Engineer: How does an antibody grip a surface that mixes acidic and basic side chains with hydrophobic ones and an exposed strand? The target is PqqD, a peptide chaperone of pyrroloquinoline quinone biosynthesis, from a Deltaproteobacteria bacterium.

Target: MIPATGKPSLAPKARLRFDRISGGDMLLYPERGLALNGTAASILKLCDGDRTVEGIVGELHREYLDRTDDDVRHEVSEFLEDLLKRGLLRVLG

Starting antibody Fv: VH: QVQLVQSGAEVKKPGASVKLSCKASGYSLRHSLINWVRQAPGQGLEWIGRIDMESGGTSYAQKFQGRATLTADESTSTAYMELSSLRSEDTAVYFCARSSSLTSDLYLDYWGQGTLVTVSS VL: DIQMTQSPSSLSASVGDRVTITCRASQSIGFSLNWYQQKPGKAPKLLIYAANYLQSGVPSRFSGSGSGTDFTLTISSLQPEDFATYYCQQDYDDPDTFGQGTKVEIK

The predicted pose of the binder on its target:
Amino acid sequence: MIPATGKPSLAPKARLRFDRISGGDMLLYPERGLALNGTAASILKLCDGDRTVEGIVGELHREYLDRTDDDVRHEVSEFLEDLLKRGLLRVLG
Amino acid sequence: QVQLVQSGAEVKKPGASVKLSCKASGYSLRHSLINWVRQAPGQGLEWIGRIDMESGGTSYAQKFQGRATLTADESTSTAYMELSSLRSEDTAVYFCARSSSLTSDLYLDYWGQGTLVTVSS
Amino acid sequence: DIQMTQSPSSLSASVGDRVTITCRASQSIGFSLNWYQQKPGKAPKLLIYAANYLQSGVPSRFSGSGSGTDFTLTISSLQPEDFATYYCQQDYDDPDTFGQGTKVEIK
């Protein structure tokens, strides 16, 4: 659904923060928080409004050499689409 | 389209064991937890446990601790559940269901079709 | 274990009715509450996750609300295909637990 040429970034209401109590990254937005695993956090750290989805996939694939491009693309797309559905992401063209 | 395809129906006698499989097609289960949920005839849903497909880490409902064993073969995208010391009360449809391990939200977004296990003498 | 109590156990309603189903947790679970629809002979289907987010492909007549201990699933205008059993489920703490189910019958 999100095009490979789209440039995702966090919506203004959302913040990525490290939580020392849990020892993991959290996506924070008004009245809620969402704990993230290491892969999800890595994806969001690459969502800078300048990188395309294709570029994010390429960078993650380099980090996870035992994976196929299709596996990485599926995980990135699934995660970003969920965040877009929740209003936590925006995509620049 | 993502599908979880489960093994076929089983008929067992009391005291036997059964091993069920759940195979993903169309995607990798690497960042997935496979949950097992059963439903006895005319009854509601009962969670048995789940397995992290990448790490092999498991969690079980106390009722099934010691009787259920969850295993995974990430390379074939297949999860397994073995249930031992079967009783007639174990007669049920057994579902596998996927949740993402990417976040703390563990909702069950993909379900297998279920496997009927009948335990009778 | 966190016990989930659904209400009512069953109901009969007409096409076009507004239907509400409630789910109460035995302790606060924040927003960690999901809703599933199950038709006879089929696997459950996810409707709502994290209390109020609509799963893709689910009609907009379904909505969820609540937090803490009290949650509601609403069908704004009941359709013939909504004849099913509905389950709530918490994913806040292990073991996952489901409500007993609510059977919705069309008059």

Analyst: It has to match charge, shape and backbone hydrogen bonding together. All structures here are computed, and each change in binding is a model's assessment of the interface, not a measurement. H: and L: mark the heavy and light chains, each numbered sequentially; target residues have no prefix.

Engineer: What about asparagine in place of H:Tyr27, which rests against His74, and threonine in place of L:Ser56, which hydrogen-bonds to Lys85?

Analyst: Predicted binding is essentially unchanged, so the starting design remains the running best. Asparagine hydrogen-bonds to His74 and threonine keeps the Lys85 bond, though H:His31 loses a bond to Arg67.

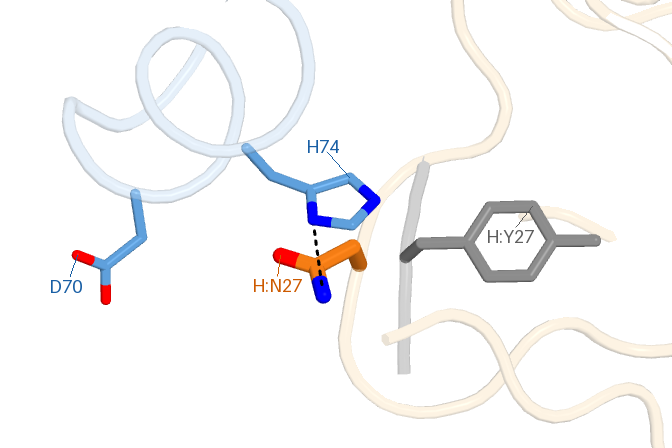
Asparagine in place of H:Tyr27 near Asp70 and His74, with the old side chain gray, the new one orange and target residues blue. Dashes in these pictures mark polar contacts in a single prediction; the text follows the consensus of the predictions, so the two can differ.

Engineer: H:Leu102, in CDR-H3, pairs backbones with Asn37 and nestles against Thr39, Ala40 and Phe79. Isoleucine in its place?

Analyst: That is predicted to bind much more weakly. The backbone bond survives, but packing shifts from Thr39 to Asn37, and the H:His31 bond to Arg67 goes. Branching next to the backbone probably suits this spot poorly.

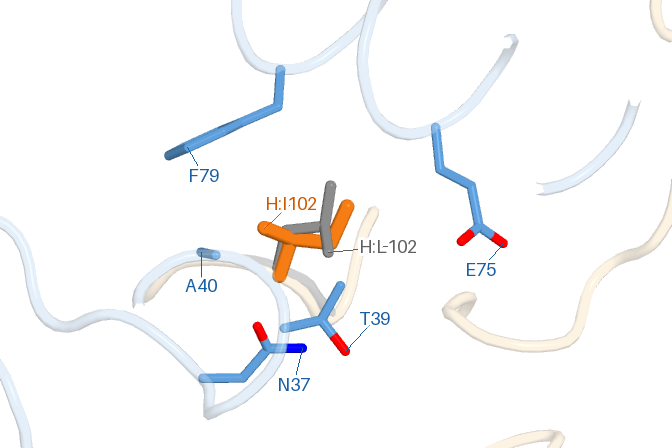
Isoleucine in place of H:Leu102, near Asn37, Thr39, Ala40 and Phe79.

Engineer: And tyrosine in place of L:Phe31, which lies against Arg32?

Analyst: It ranks about the same and is not kept. The ring still meets Arg32 and also touches Glu31, but the hydroxyl finds no hydrogen bond on the target.

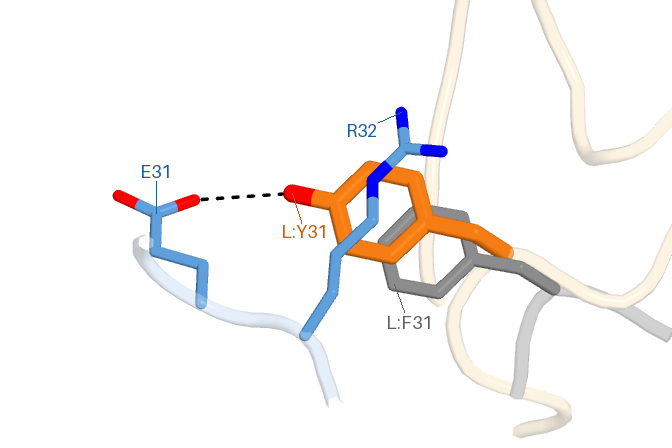
Tyrosine in place of L:Phe31, beside Glu31 and Arg32.

Engineer: Take serine in place of H:Arg30, valine in place of both H:Ser101 and H:Leu102, and glutamate in place of H:Ser104. The arginine salt-bridges to Asp66 and touches Arg67; the others bond to the Ala35–Asn37 stretch.

Analyst: This is a far poorer predicted binder. The model cannot place it reliably, so its contacts are unknown. Valine branches like isoleucine, making position 102 a suspect, but no change is isolated.

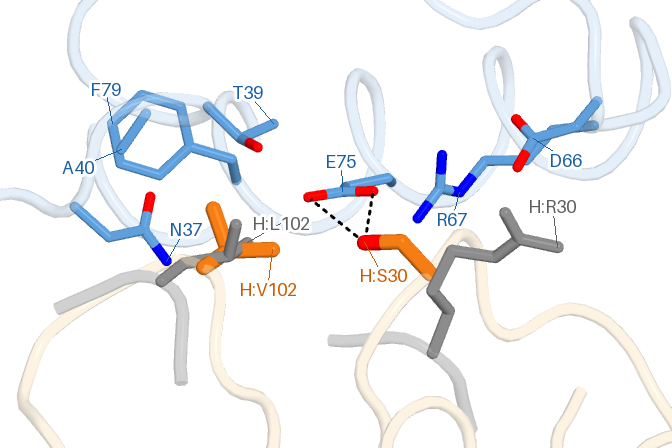
Valine in place of H:Leu102 and serine in place of H:Arg30, with Thr39, Phe79, Asp66 and Arg67.

Engineer: Suppose we have threonine in place of H:Arg30, asparagine in place of H:Ser104, tyrosine in place of L:Phe31 and aspartate in place of L:Asn52, which hydrogen-bonds to Arg32?

Analyst: The ranking hardly moves, and the running best stands. Threonine touches Arg67 without the Asp66 bridge, asparagine keeps the Ala35 bonds, tyrosine stays on Arg32, and aspartate salt-bridges to it. Gains and losses may cancel.

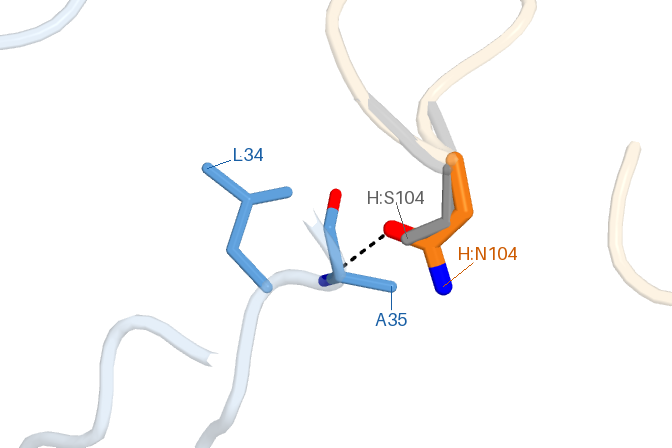
Asparagine in place of H:Ser104, by Leu34 and Ala35.

Engineer: What of asparagine in place of H:Ser104 alone? The serine hydrogen-bonds to the backbone of Ala35.

Analyst: Predicted binding stays level, so it is not adopted. Asparagine makes the same bonds, suggesting that either small polar residue serves along this strand.

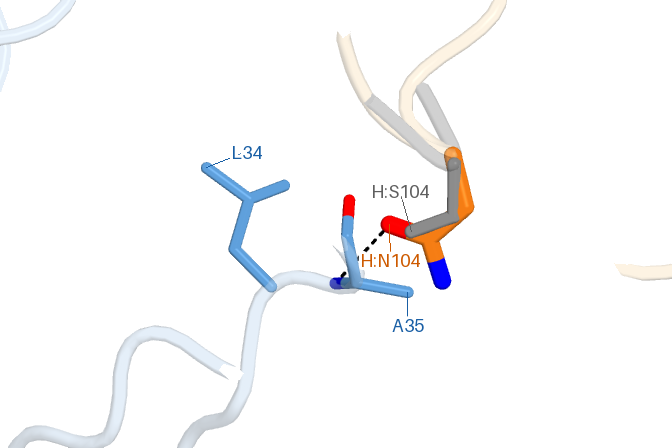
Asparagine in place of H:Ser104, with Leu34 and Ala35.

Engineer: Consider glycine in place of H:Arg30, tyrosine in place of H:Thr103, glutamate in place of H:Asp105 and histidine in place of L:Tyr53. The threonine touches Leu34 and Phe79, the aspartate touches Leu34 and salt-bridges to Arg86, and L:Tyr53 meets Arg32 and Arg86.

Analyst: That ranks worse. The new tyrosine adds contact with Leu36 and a bond to Asp82, and glutamate keeps the bridge. Glycine, however, only grazes the target, and histidine bonds to Arg32 without lying against it. Those losses may outweigh the additions.

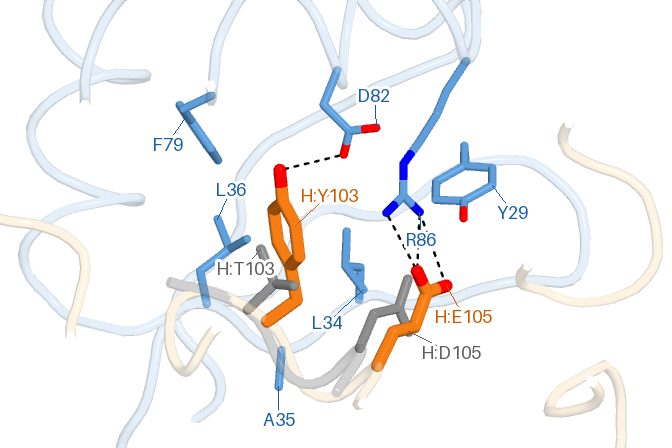
Tyrosine in place of H:Thr103 and glutamate in place of H:Asp105, near Leu34, Phe79, Asp82 and Arg86.

Engineer: And threonine in place of H:Arg30 by itself? The arginine sits by both Asp66 and Arg67.

Analyst: Predicted binding is improved, making this the running best. Threonine merely brushes Arg67. Relieving repulsion between the arginines seems worth more than the Asp66 bridge, a benefit the earlier combination may have masked.

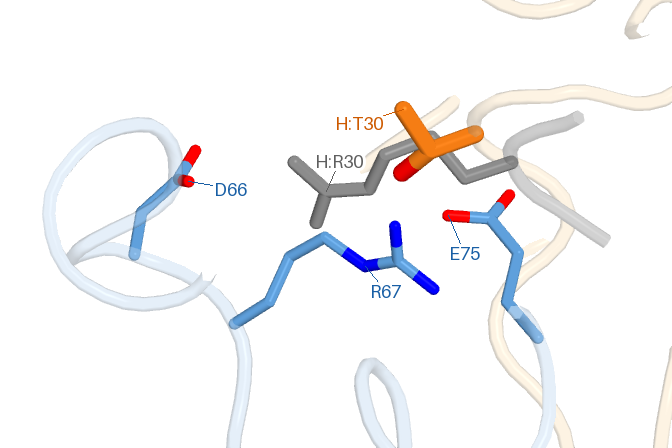
Threonine in place of H:Arg30, near Asp66, Arg67 and Glu75.

Engineer: Its neighbour H:His31 now bonds to Thr39 and Glu75 and touches Tyr64. Asparagine in its place?

Analyst: The variant is predicted to bind more tightly and is carried forward. Asparagine bonds to Asn37 and Glu75 and still touches Thr39, although H:Ser28 loses contact with Asp71. A compact amide that both donates and accepts hydrogen bonds may fit this polar patch better.

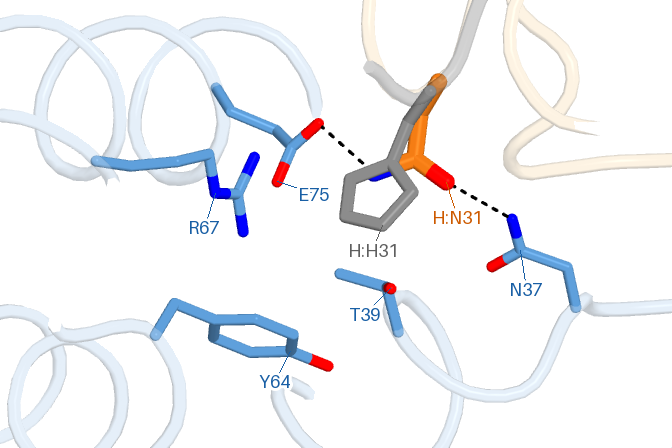
Asparagine in place of H:His31, among Asn37, Thr39, Tyr64 and Glu75.

Engineer: How about asparagine in place of both H:Ser104, on Ala35, and H:Asp109, which sits near Glu78?

Analyst: It is a better predicted binder, and both changes stay. H:Asn104 keeps the Ala35 bonds, H:Asn109 hydrogen-bonds to Glu78, and H:Tyr107 gains a bond to Asp82. Since the change at 104 made no difference alone earlier, removing acid–acid repulsion is the likelier cause.

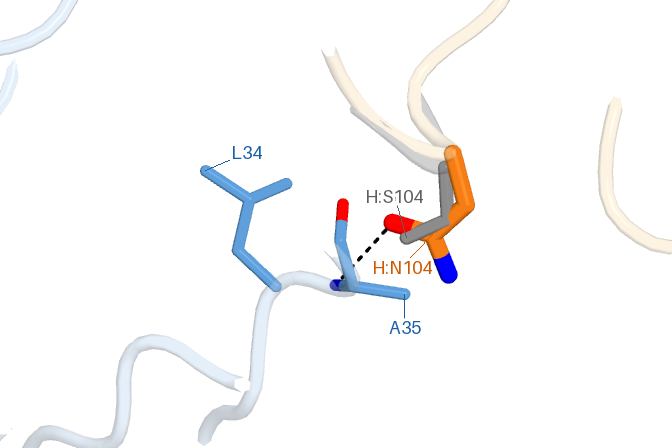
Asparagine in place of H:Ser104, alongside Leu34 and Ala35.

Engineer: Take threonine in place of H:Ser101, phenylalanine in place of H:Leu102, isoleucine in place of H:Tyr107 and leucine in place of H:Tyr110. Positions 101 and 102 hold Asn37, H:Tyr107 bonds to Asp82, and H:Tyr110 skims His74 and Glu78.

Analyst: Predicted binding is sharply reduced. Threonine adds a bond to Asn37 and phenylalanine reaches Glu78, but the Asp82 bond disappears, H:Leu110 has no lasting contact, H:Thr103 leaves Phe79 and H:Asp105 leaves Leu34. The larger ring may unseat the loop, though losing the tyrosines could matter too.

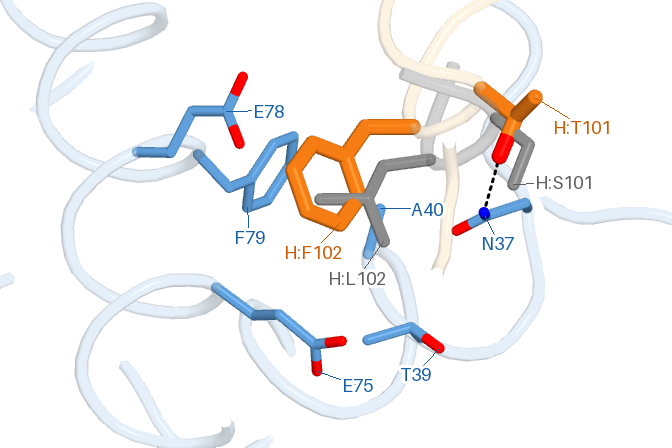
Phenylalanine in place of H:Leu102 and threonine in place of H:Ser101, near Asn37, Glu78 and Phe79.

Engineer: What about aspartate in place of H:Glu54, which has no consistent contact with the target?

Analyst: It ranks much the same, leaving the running best as it is. H:Asn31 gains a bond to Thr39, but the shorter acid also stays clear of the target, which likely explains the indifference.

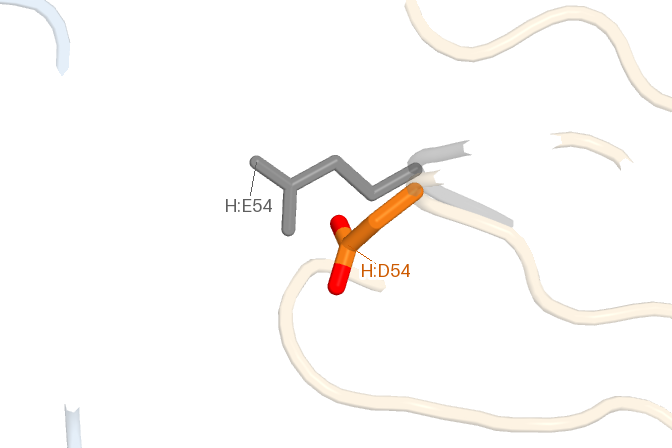
Aspartate in place of H:Glu54, with no target residue near enough to draw.

Engineer: Now leucine in place of H:Asp52, glutamate in place of H:Asp105, tyrosine in place of L:Phe31 and valine in place of L:Pro95. H:Asp105 meets Leu34 and Arg86, L:Phe31 meets Arg32, and the others make no regular contact.

Analyst: This ranks better and becomes the running best. Glutamate keeps its partners but nears the like-charged Asp82, tyrosine stays on Arg32, and leucine and valine remain off the target. Bonds form from H:Asn31 to Thr39 and H:Tyr110 to Glu78, while those from H:Tyr107, H:Asn109 and L:Tyr53 lapse. The contacts do not clearly explain the gain.

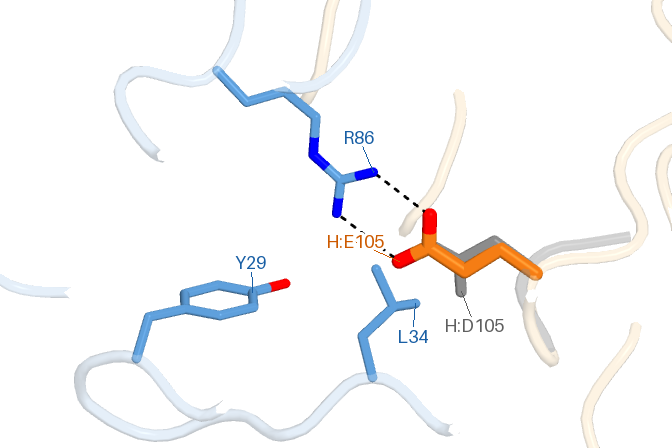
Glutamate in place of H:Asp105, near Tyr29, Leu34 and Arg86.

Engineer: Consider methionine in place of both H:Tyr107 and L:Tyr53, leucine in place of L:Tyr49, and aspartate in place of L:Ser56. H:Tyr107 grazes Asp82, L:Tyr49 bonds to it and touches Arg86, L:Tyr53 lies against Arg32 and Arg86, and the serine bonds to Lys85.

Analyst: It is predicted to bind far more weakly, and the antibody shifts position. Aspartate salt-bridges to Lys85, but contacts from these positions to Asp82 and Arg32 vanish. Aliphatic chains probably cannot replace rings that lie against arginines and offer hydroxyls.

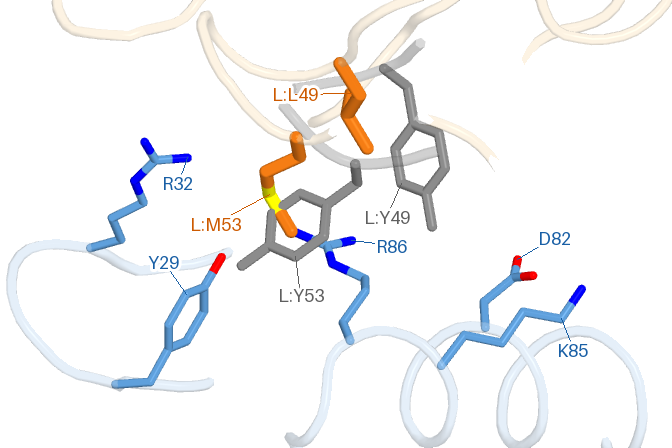
Leucine in place of L:Tyr49 and methionine in place of L:Tyr53, near Arg32, Asp82 and Arg86.

Engineer: And aspartate in place of H:Tyr27, which still rests on His74?

Analyst: That ranks far worse, with no trustworthy placement on the target. Neutral asparagine was tolerated here in an earlier pairing, so I suspect the negative charge, near acids such as Asp71 and Glu78.

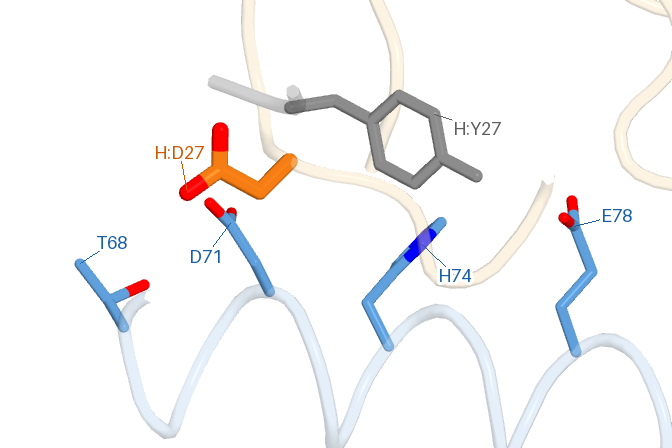
Aspartate in place of H:Tyr27, overlaid on the earlier design's pose, with Asp71, His74 and Glu78.

Engineer: Which design is best overall?

Analyst: The one carrying H:Thr30, H:Asn31, H:Leu52, H:Asn104, H:Glu105, H:Asn109, L:Tyr31 and L:Val95. It is a far better predicted binder than the start, with a confidently modelled interface.

Final design: VH: QVQLVQSGAEVKKPGASVKLSCKASGYSLTNSLINWVRQAPGQGLEWIGRILMESGGTSYAQKFQGRATLTADESTSTAYMELSSLRSEDTAVYFCARSSSLTNELYLNYWGQGTLVTVSS VL: DIQMTQSPSSLSASVGDRVTITCRASQSIGYSLNWYQQKPGKAPKLLIYAANYLQSGVPSRFSGSGSGTDFTLTISSLQPEDFATYYCQQDYDDVDTFGQGTKVEIK

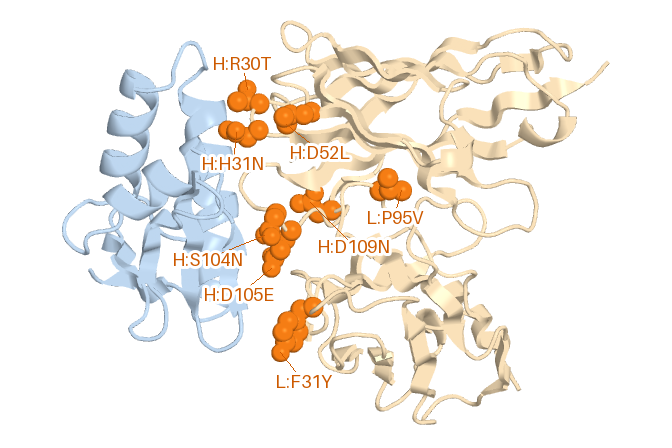
The final complex, target pale blue and binder pale orange, with side chains that differ from the start as orange spheres.

Engineer: So what does this target want?

Analyst: The predictions favor a CDR-H3 that pairs backbones with Ala35 and Asn37, with leucine at H:102 against Phe79, serine or asparagine at H:104, and an acid at H:105 facing Arg86. They favor threonine at H:30 beside Arg67, asparagine at H:31 among Asn37, Thr39 and Glu75, and probably a neutral amide at H:109 near Glu78. On evidence from combined changes, tyrosines at L:49 and L:53 are worth keeping against Asp82, Arg32 and Arg86. They disfavor branching next to the backbone at H:102, an acid at H:27, and arginine at H:30, even though it offers a salt bridge.